The target is the serine/threonine-protein kinase BtrW from Alphaproteobacteria, possibly a single domain of it.

Target sequence: MPHAVDVRIRNDVSDIVILRDTLDHLAREFGIPQRALTQLQVALDEVASNVIKYSWDDGGPHEFLVRIIVQPDRVDLELFDDGREFDPVTALPPTQPAAGQRPRPGGLGIHLIKQLVDRFAYERIDGRNHTTLSKTCEVGTAVQRSEE

Starting nanobody, numbered sequentially along the chain: QVQLQESGGGLVQPGSSLRLSCAASGFTSSLYFDHWVRQAPGKGPEWVSIISGSSGTTNYATSVKGRFSISRDNPSKTLYLQMNSLRPEDSAVYYCARRELTITPDPNPGPPKEYRGQGTQVTVSS

Nothing here comes from measurement: every structure and every effect on binding is a prediction.

## Variant 1: Ser54 in CDR2

Mutating binder serine 54 to tyrosine is worth a look, because it improves predicted binding. Serine only grazes target His25 and Arg28. Tyrosine lies against Asp21, Asp24 and His25 of the target helix and hydrogen-bonds to Asp24 and Arg28. The larger side chain probably helps by covering surface that serine cannot reach. This becomes the working design.

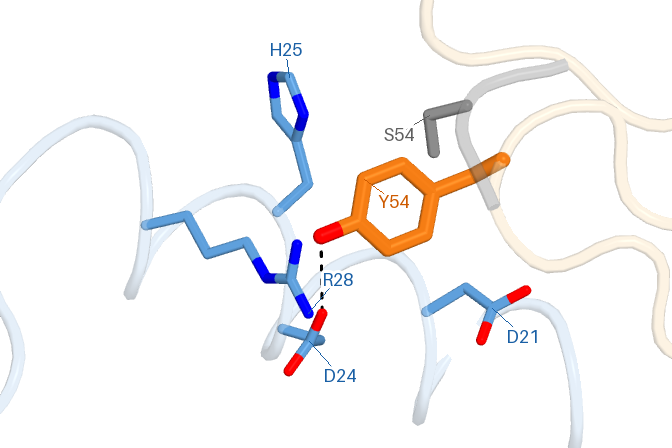
Serine 54 (gray) to tyrosine (orange), with target Asp21, Asp24, His25 and Arg28 in blue. Dashes in these pictures mark polar contacts in a single prediction; the text goes by what most predictions agree on, which may be fewer bonds.

## Variant 2: Asp106 in CDR3

The predicted consequence of aspartate 106 to glycine is preserved binding. Aspartate hardly meets target Ala4, whereas glycine makes a backbone hydrogen bond with target Pro2. Binder Asn108 loses its bond to target Arg67, so gains and losses may cancel. The working design stays as it is.

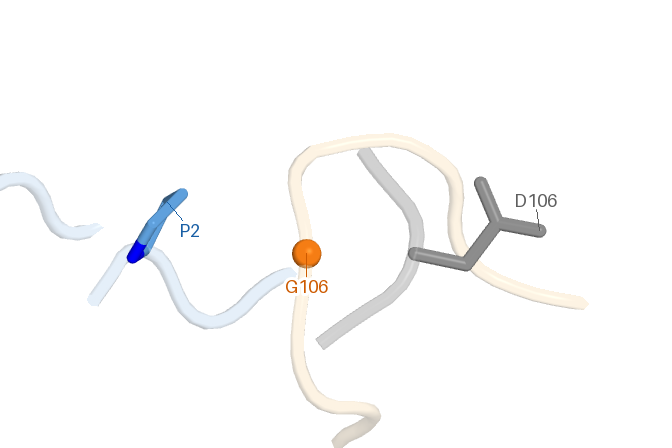
Aspartate 106 to glycine, beside target Pro2.

## Variant 3: Asn59 in CDR2

With asparagine 59 to leucine, the binder's modelled hold loosens sharply. Leucine keeps the contact with target Ser14 and adds Val17, but binder Ile50 loses target Ile18, and binder Tyr54 loses its bond to target Asp24. The branched, nonpolar side chain may disturb how CDR2 sits on the helix. The mutation is dropped.

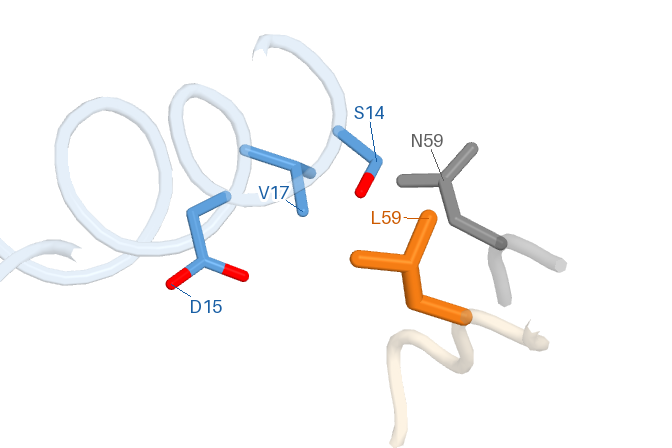
Asparagine 59 to leucine, with target Ser14, Asp15 and Val17.

## Variant 4: Thr104 in CDR3

Threonine 104 to phenylalanine improves computed binding. Both residues make the same backbone hydrogen bond with target Ala4, so the side chain's own contacts do not explain the gain. The loop may settle better: binder Asp106 and Pro107 now engage target Pro2, although binder Glu114 loses its salt bridge to target Arg8. Phe104 joins the working design.

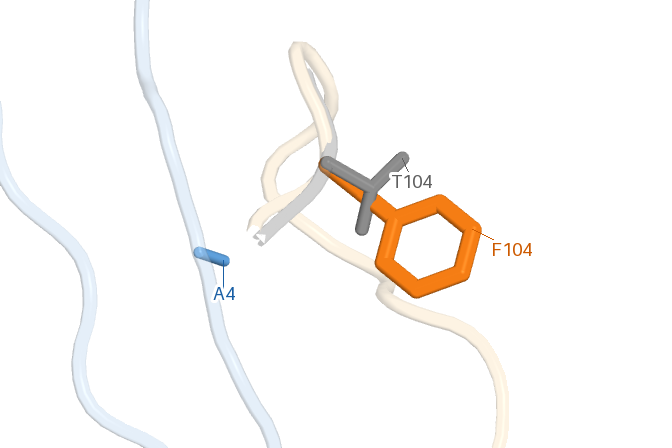
Threonine 104 to phenylalanine, beside target Ala4.

## Variant 5: Phe33 in CDR1

The consequence of phenylalanine 33 to asparagine is greatly weakened predicted binding. The ring rests on target Ile18 and Asp21, and a small polar amide probably cannot replace that packing. The variant cannot be placed reliably on the target, so its contacts are unknown. Phe33 stays.

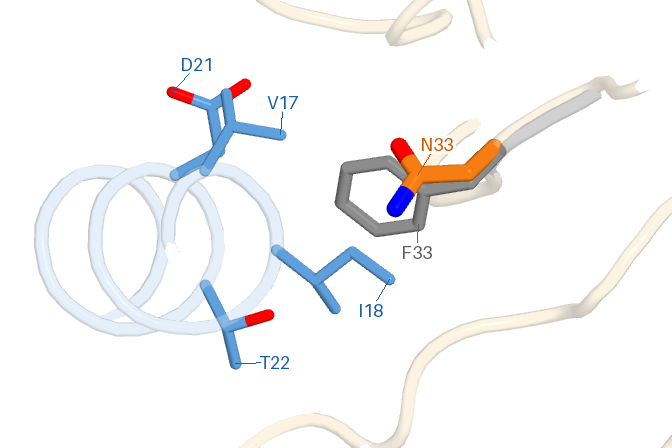
Phenylalanine 33 to asparagine, laid onto the earlier design's pose, with target Val17, Ile18, Asp21 and Thr22.

## Variant 6: Asn59 in CDR2

With asparagine 59 to serine, the predicted hold loosens. In the current working design, asparagine sits against target Ser14 and hydrogen-bonds to its backbone. Serine only brushes target Ser14 and Val17. Since leucine also does worse, the site seems to need both the reach and the polarity of asparagine, which is retained.

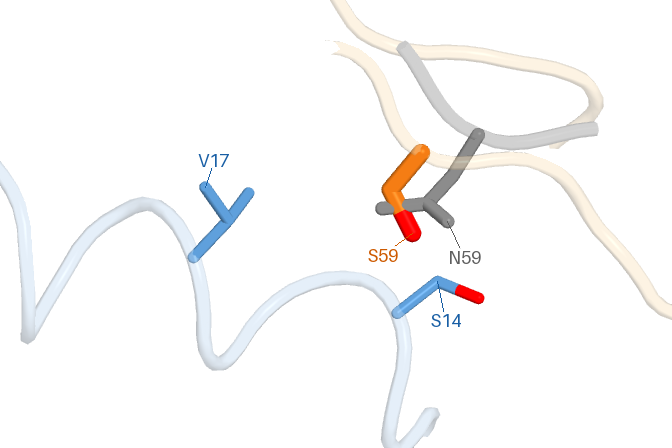
Asparagine 59 to serine, with target Ser14 and Val17.

## Variant 7: Arg99 in CDR3

Arginine 99 to glutamine deserves attention, because it improves modelled binding. Glutamine keeps the packing and backbone hydrogen bond with target Arg8, while giving up a salt bridge to target Glu63. Elsewhere, binder His35 bonds to target Asp15, binder Leu101 meets target Val5, and binder Glu114 regains its salt bridge. A neutral amide may fit more easily beside the positive target Arg8. Gln99 enters the working design.

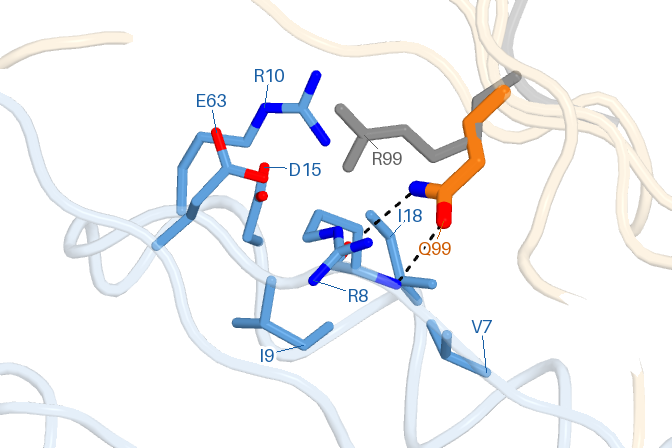
Arginine 99 to glutamine, among target residues including Arg8, Arg10, Asp15 and Glu63.

## Variant 8: Glu114 in CDR3

The expected result of glutamate 114 to arginine is preserved binding. Glutamate pairs with target Arg8 but lies near the like charge of target Glu63. Arginine reverses this arrangement. Each has one attraction and one repulsion, which plausibly explains the tie. The working design keeps glutamate.

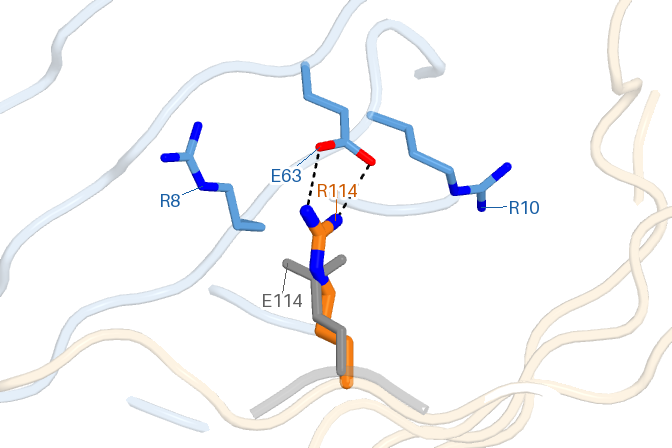
Glutamate 114 to arginine, with target Arg8, Arg10 and Glu63.

## Variant 9: Gly110 in CDR3

With glycine 110 to leucine, the computed hold is essentially unchanged. Either residue merely skims target Asp6, so the added bulk apparently finds nothing to rest on. The mutation is not kept.

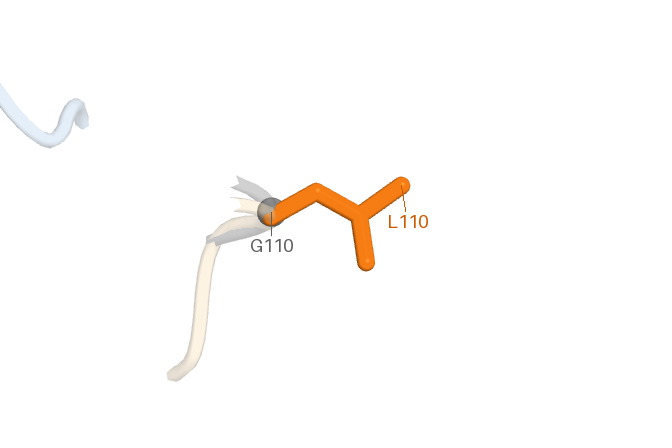
Glycine 110 to leucine, with no target residue close enough to draw.

## Variant 10: Glu114 in CDR3

Glutamate 114 to aspartate hardly moves predicted binding. The shorter acid keeps the salt bridge to target Arg8. It loses packing against that residue but also avoids target Glu63, perhaps an even trade. Glu114 remains.

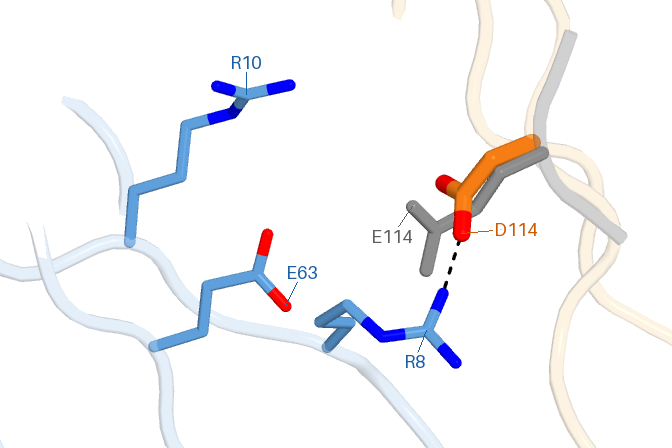
Glutamate 114 to aspartate, with target Arg8, Arg10 and Glu63.

## Variant 11: Tyr54 in CDR2

The modelled consequence of tyrosine 54 to serine is weakened binding. This reversion removes the ring's packing and the hydrogen bonds to target Asp24 and Arg28, leaving a faint contact with target Asp21. The result agrees with variant 1, and Tyr54 stays.

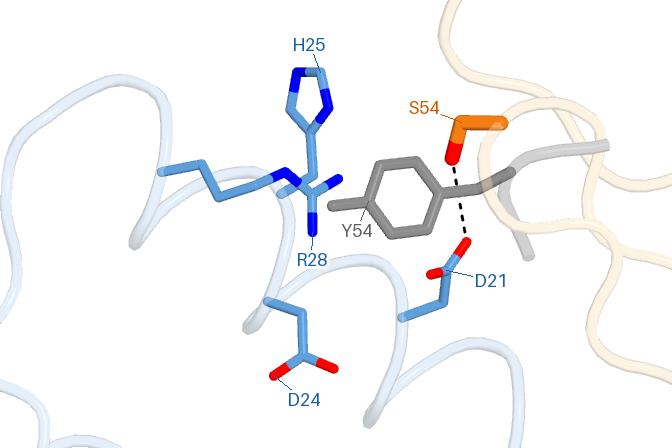
Tyrosine 54 to serine, with target Asp21, Asp24, His25 and Arg28.

## Variant 12: Pro112 in CDR3

With proline 112 to phenylalanine, the expected hold loosens. Proline lies on Asp6 and Val7 of a target strand. Phenylalanine trades Val7 for target Arg8 and Leu65, while binder His35 loses its bond to target Asp15. Proline's compact, rigid ring may support a loop shape that matters more than added reach. Pro112 is retained.

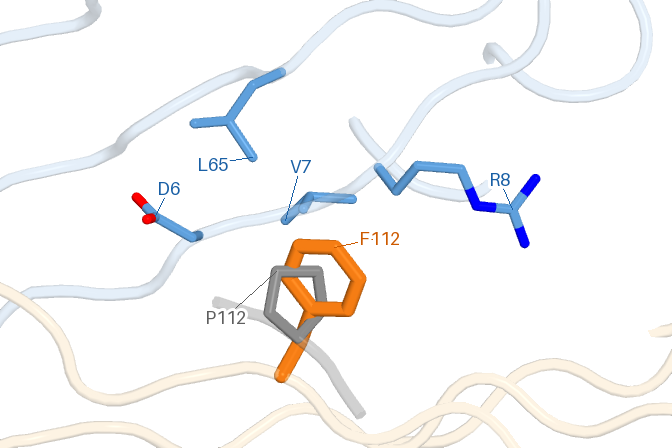
Proline 112 to phenylalanine, with target Asp6, Val7, Arg8 and Leu65.

## Variant 13: Gln99 in CDR3

Glutamine 99 to threonine is instructive, because it impairs predicted binding. Threonine makes no stable contact with the target, and is probably too short to reach the backbone of target Arg8 as glutamine and arginine do. Binder His35 and Leu101 also lose target Asp15 and Val5, respectively. Gln99 stays.

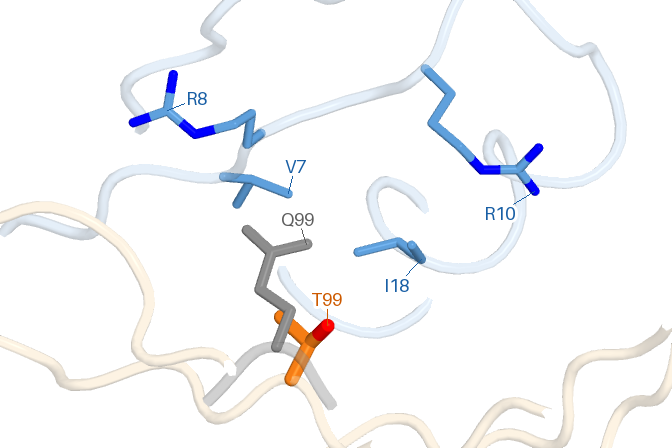
Glutamine 99 to threonine, with target Val7, Arg8, Arg10 and Ile18.

## Variant 14: Pro107 in CDR3

The computed result of proline 107 to valine is preserved binding. Valine keeps the contact with target Pro2 and adds target Ile69, while binder Trp47 loses target Asp12. Either small nonpolar residue seems adequate, and the working design is unchanged.

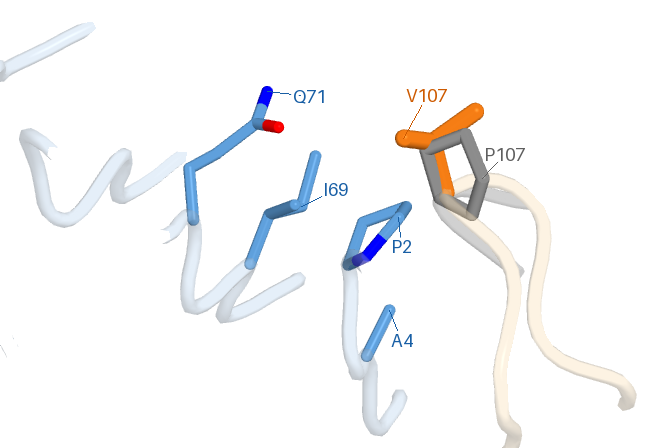
Proline 107 to valine, with target Pro2, Ala4, Ile69 and Gln71.

## Variant 15: Pro105 in CDR3

With proline 105 to serine, the predicted hold stays about the same. Both residues lie against target Met1, so this contact apparently does not need the ring. A few contacts lapse elsewhere without evident cost, including that of binder Ile103 with target His3. Serine is not adopted.

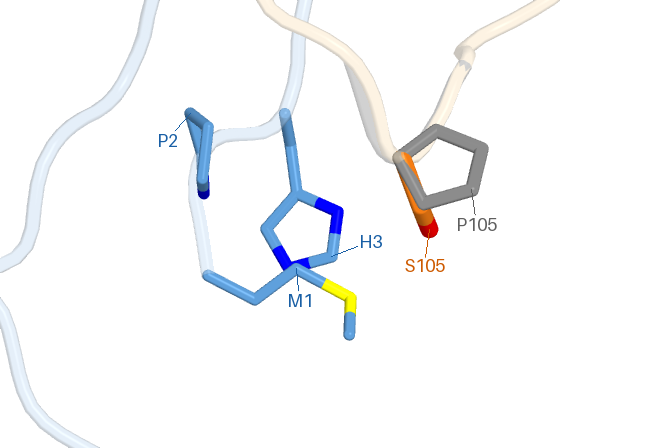
Proline 105 to serine, with target Met1, Pro2 and His3.

## Variant 16: Ile50 in CDR2

Isoleucine 50 to tyrosine severely impairs modelled binding. Isoleucine fits against target Ser14 and Ile18. Tyrosine instead bonds to the Ser14 backbone and leans on target Val17, while binder His35, Trp47 and Thr57 all lose contacts. The ring is probably too large for the space, and a new hydrogen bond does not compensate. Ile50 stays.

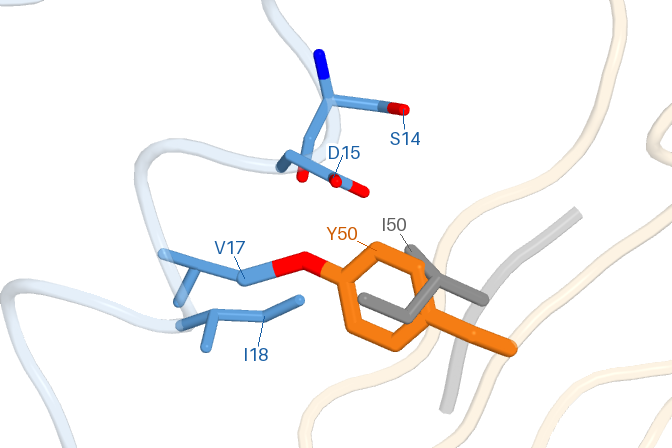
Isoleucine 50 to tyrosine, with target Ser14, Asp15, Val17 and Ile18.

## Variant 17: Thr102 in CDR3

The predicted consequence of threonine 102 to methionine is preserved binding. Both make only glancing contact with target Ala4 and Val5, suggesting that this side chain contributes little. The mutation is set aside.

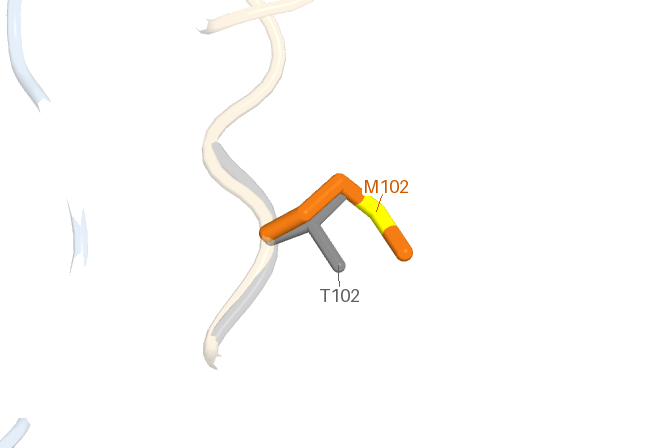
Threonine 102 to methionine, with no target residue near enough to show.

## Variant 18: Tyr54 in CDR2

With tyrosine 54 to isoleucine, the computed hold is about the same. Isoleucine still rests on target Asp21 but lacks tyrosine's contacts with target Asp24, His25 and Arg28. Since serine does worse than tyrosine and isoleucine does not, packing on Asp21 probably matters more than the hydrogen bonds. The working design keeps Tyr54.

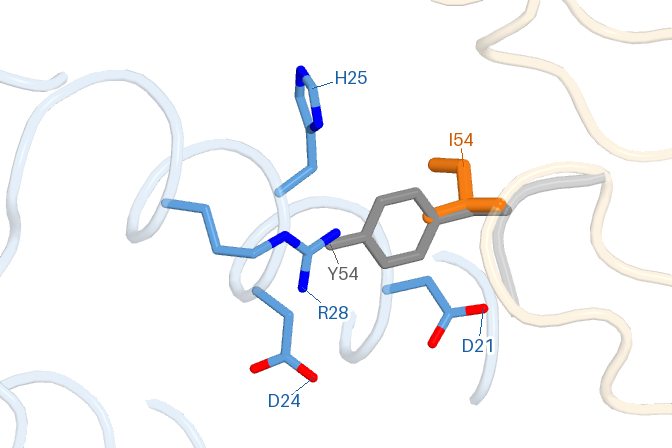
Tyrosine 54 to isoleucine, with target Asp21, Asp24, His25 and Arg28.

## The resulting design

The best design carries serine 54 to tyrosine, arginine 99 to glutamine and threonine 104 to phenylalanine. Its predicted binding is far better than that of the starting nanobody, and its interface is modelled with confidence.

Final sequence: QVQLQESGGGLVQPGSSLRLSCAASGFTSSLYFDHWVRQAPGKGPEWVSIISGYSGTTNYATSVKGRFSISRDNPSKTLYLQMNSLRPEDSAVYYCARQELTIFPDPNPGPPKEYRGQGTQVTVSS

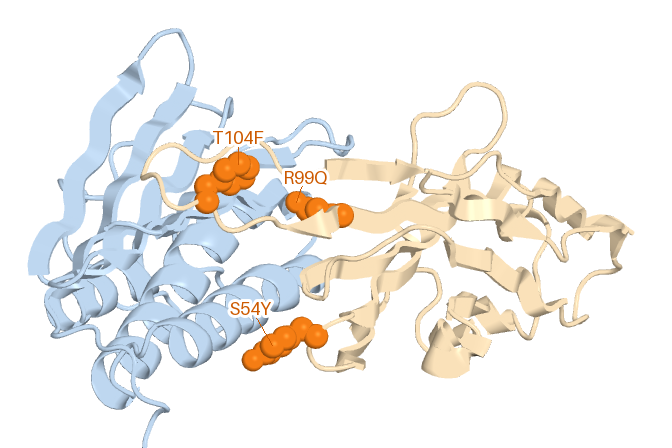
The whole complex, with the target pale blue, the binder pale orange and the mutated side chains as orange spheres.

## What this target wants

On the target helix, the predictions favor closely fitted hydrophobic packing around Ile18, supplied by binder Phe33 and Ile50. They also favor asparagine at binder position 59, bonding to the backbone of target Ser14, and a substantial side chain at binder position 54, such as tyrosine or isoleucine, against target Asp21.

Along the target's N-terminal strand, they favor a CDR3 that makes hydrogen bonds to the backbone. Binder position 99 does best with the long, neutral glutamine, 104 with phenylalanine and 112 with proline. Binder Leu101 and Ile103 add nonpolar contacts with both strand and helix, though neither is tested by mutation. Binder positions 102, 105, 106, 107, 110 and 114 tolerate the mutations tried, without gain.

The predictions argue against a small polar residue at binder position 33, bulky rings at 50 or 112, leucine at 59, and short side chains at 54, 59 or 99. They favor judging a mutation by the whole interface, since a new local contact can come at the expense of others.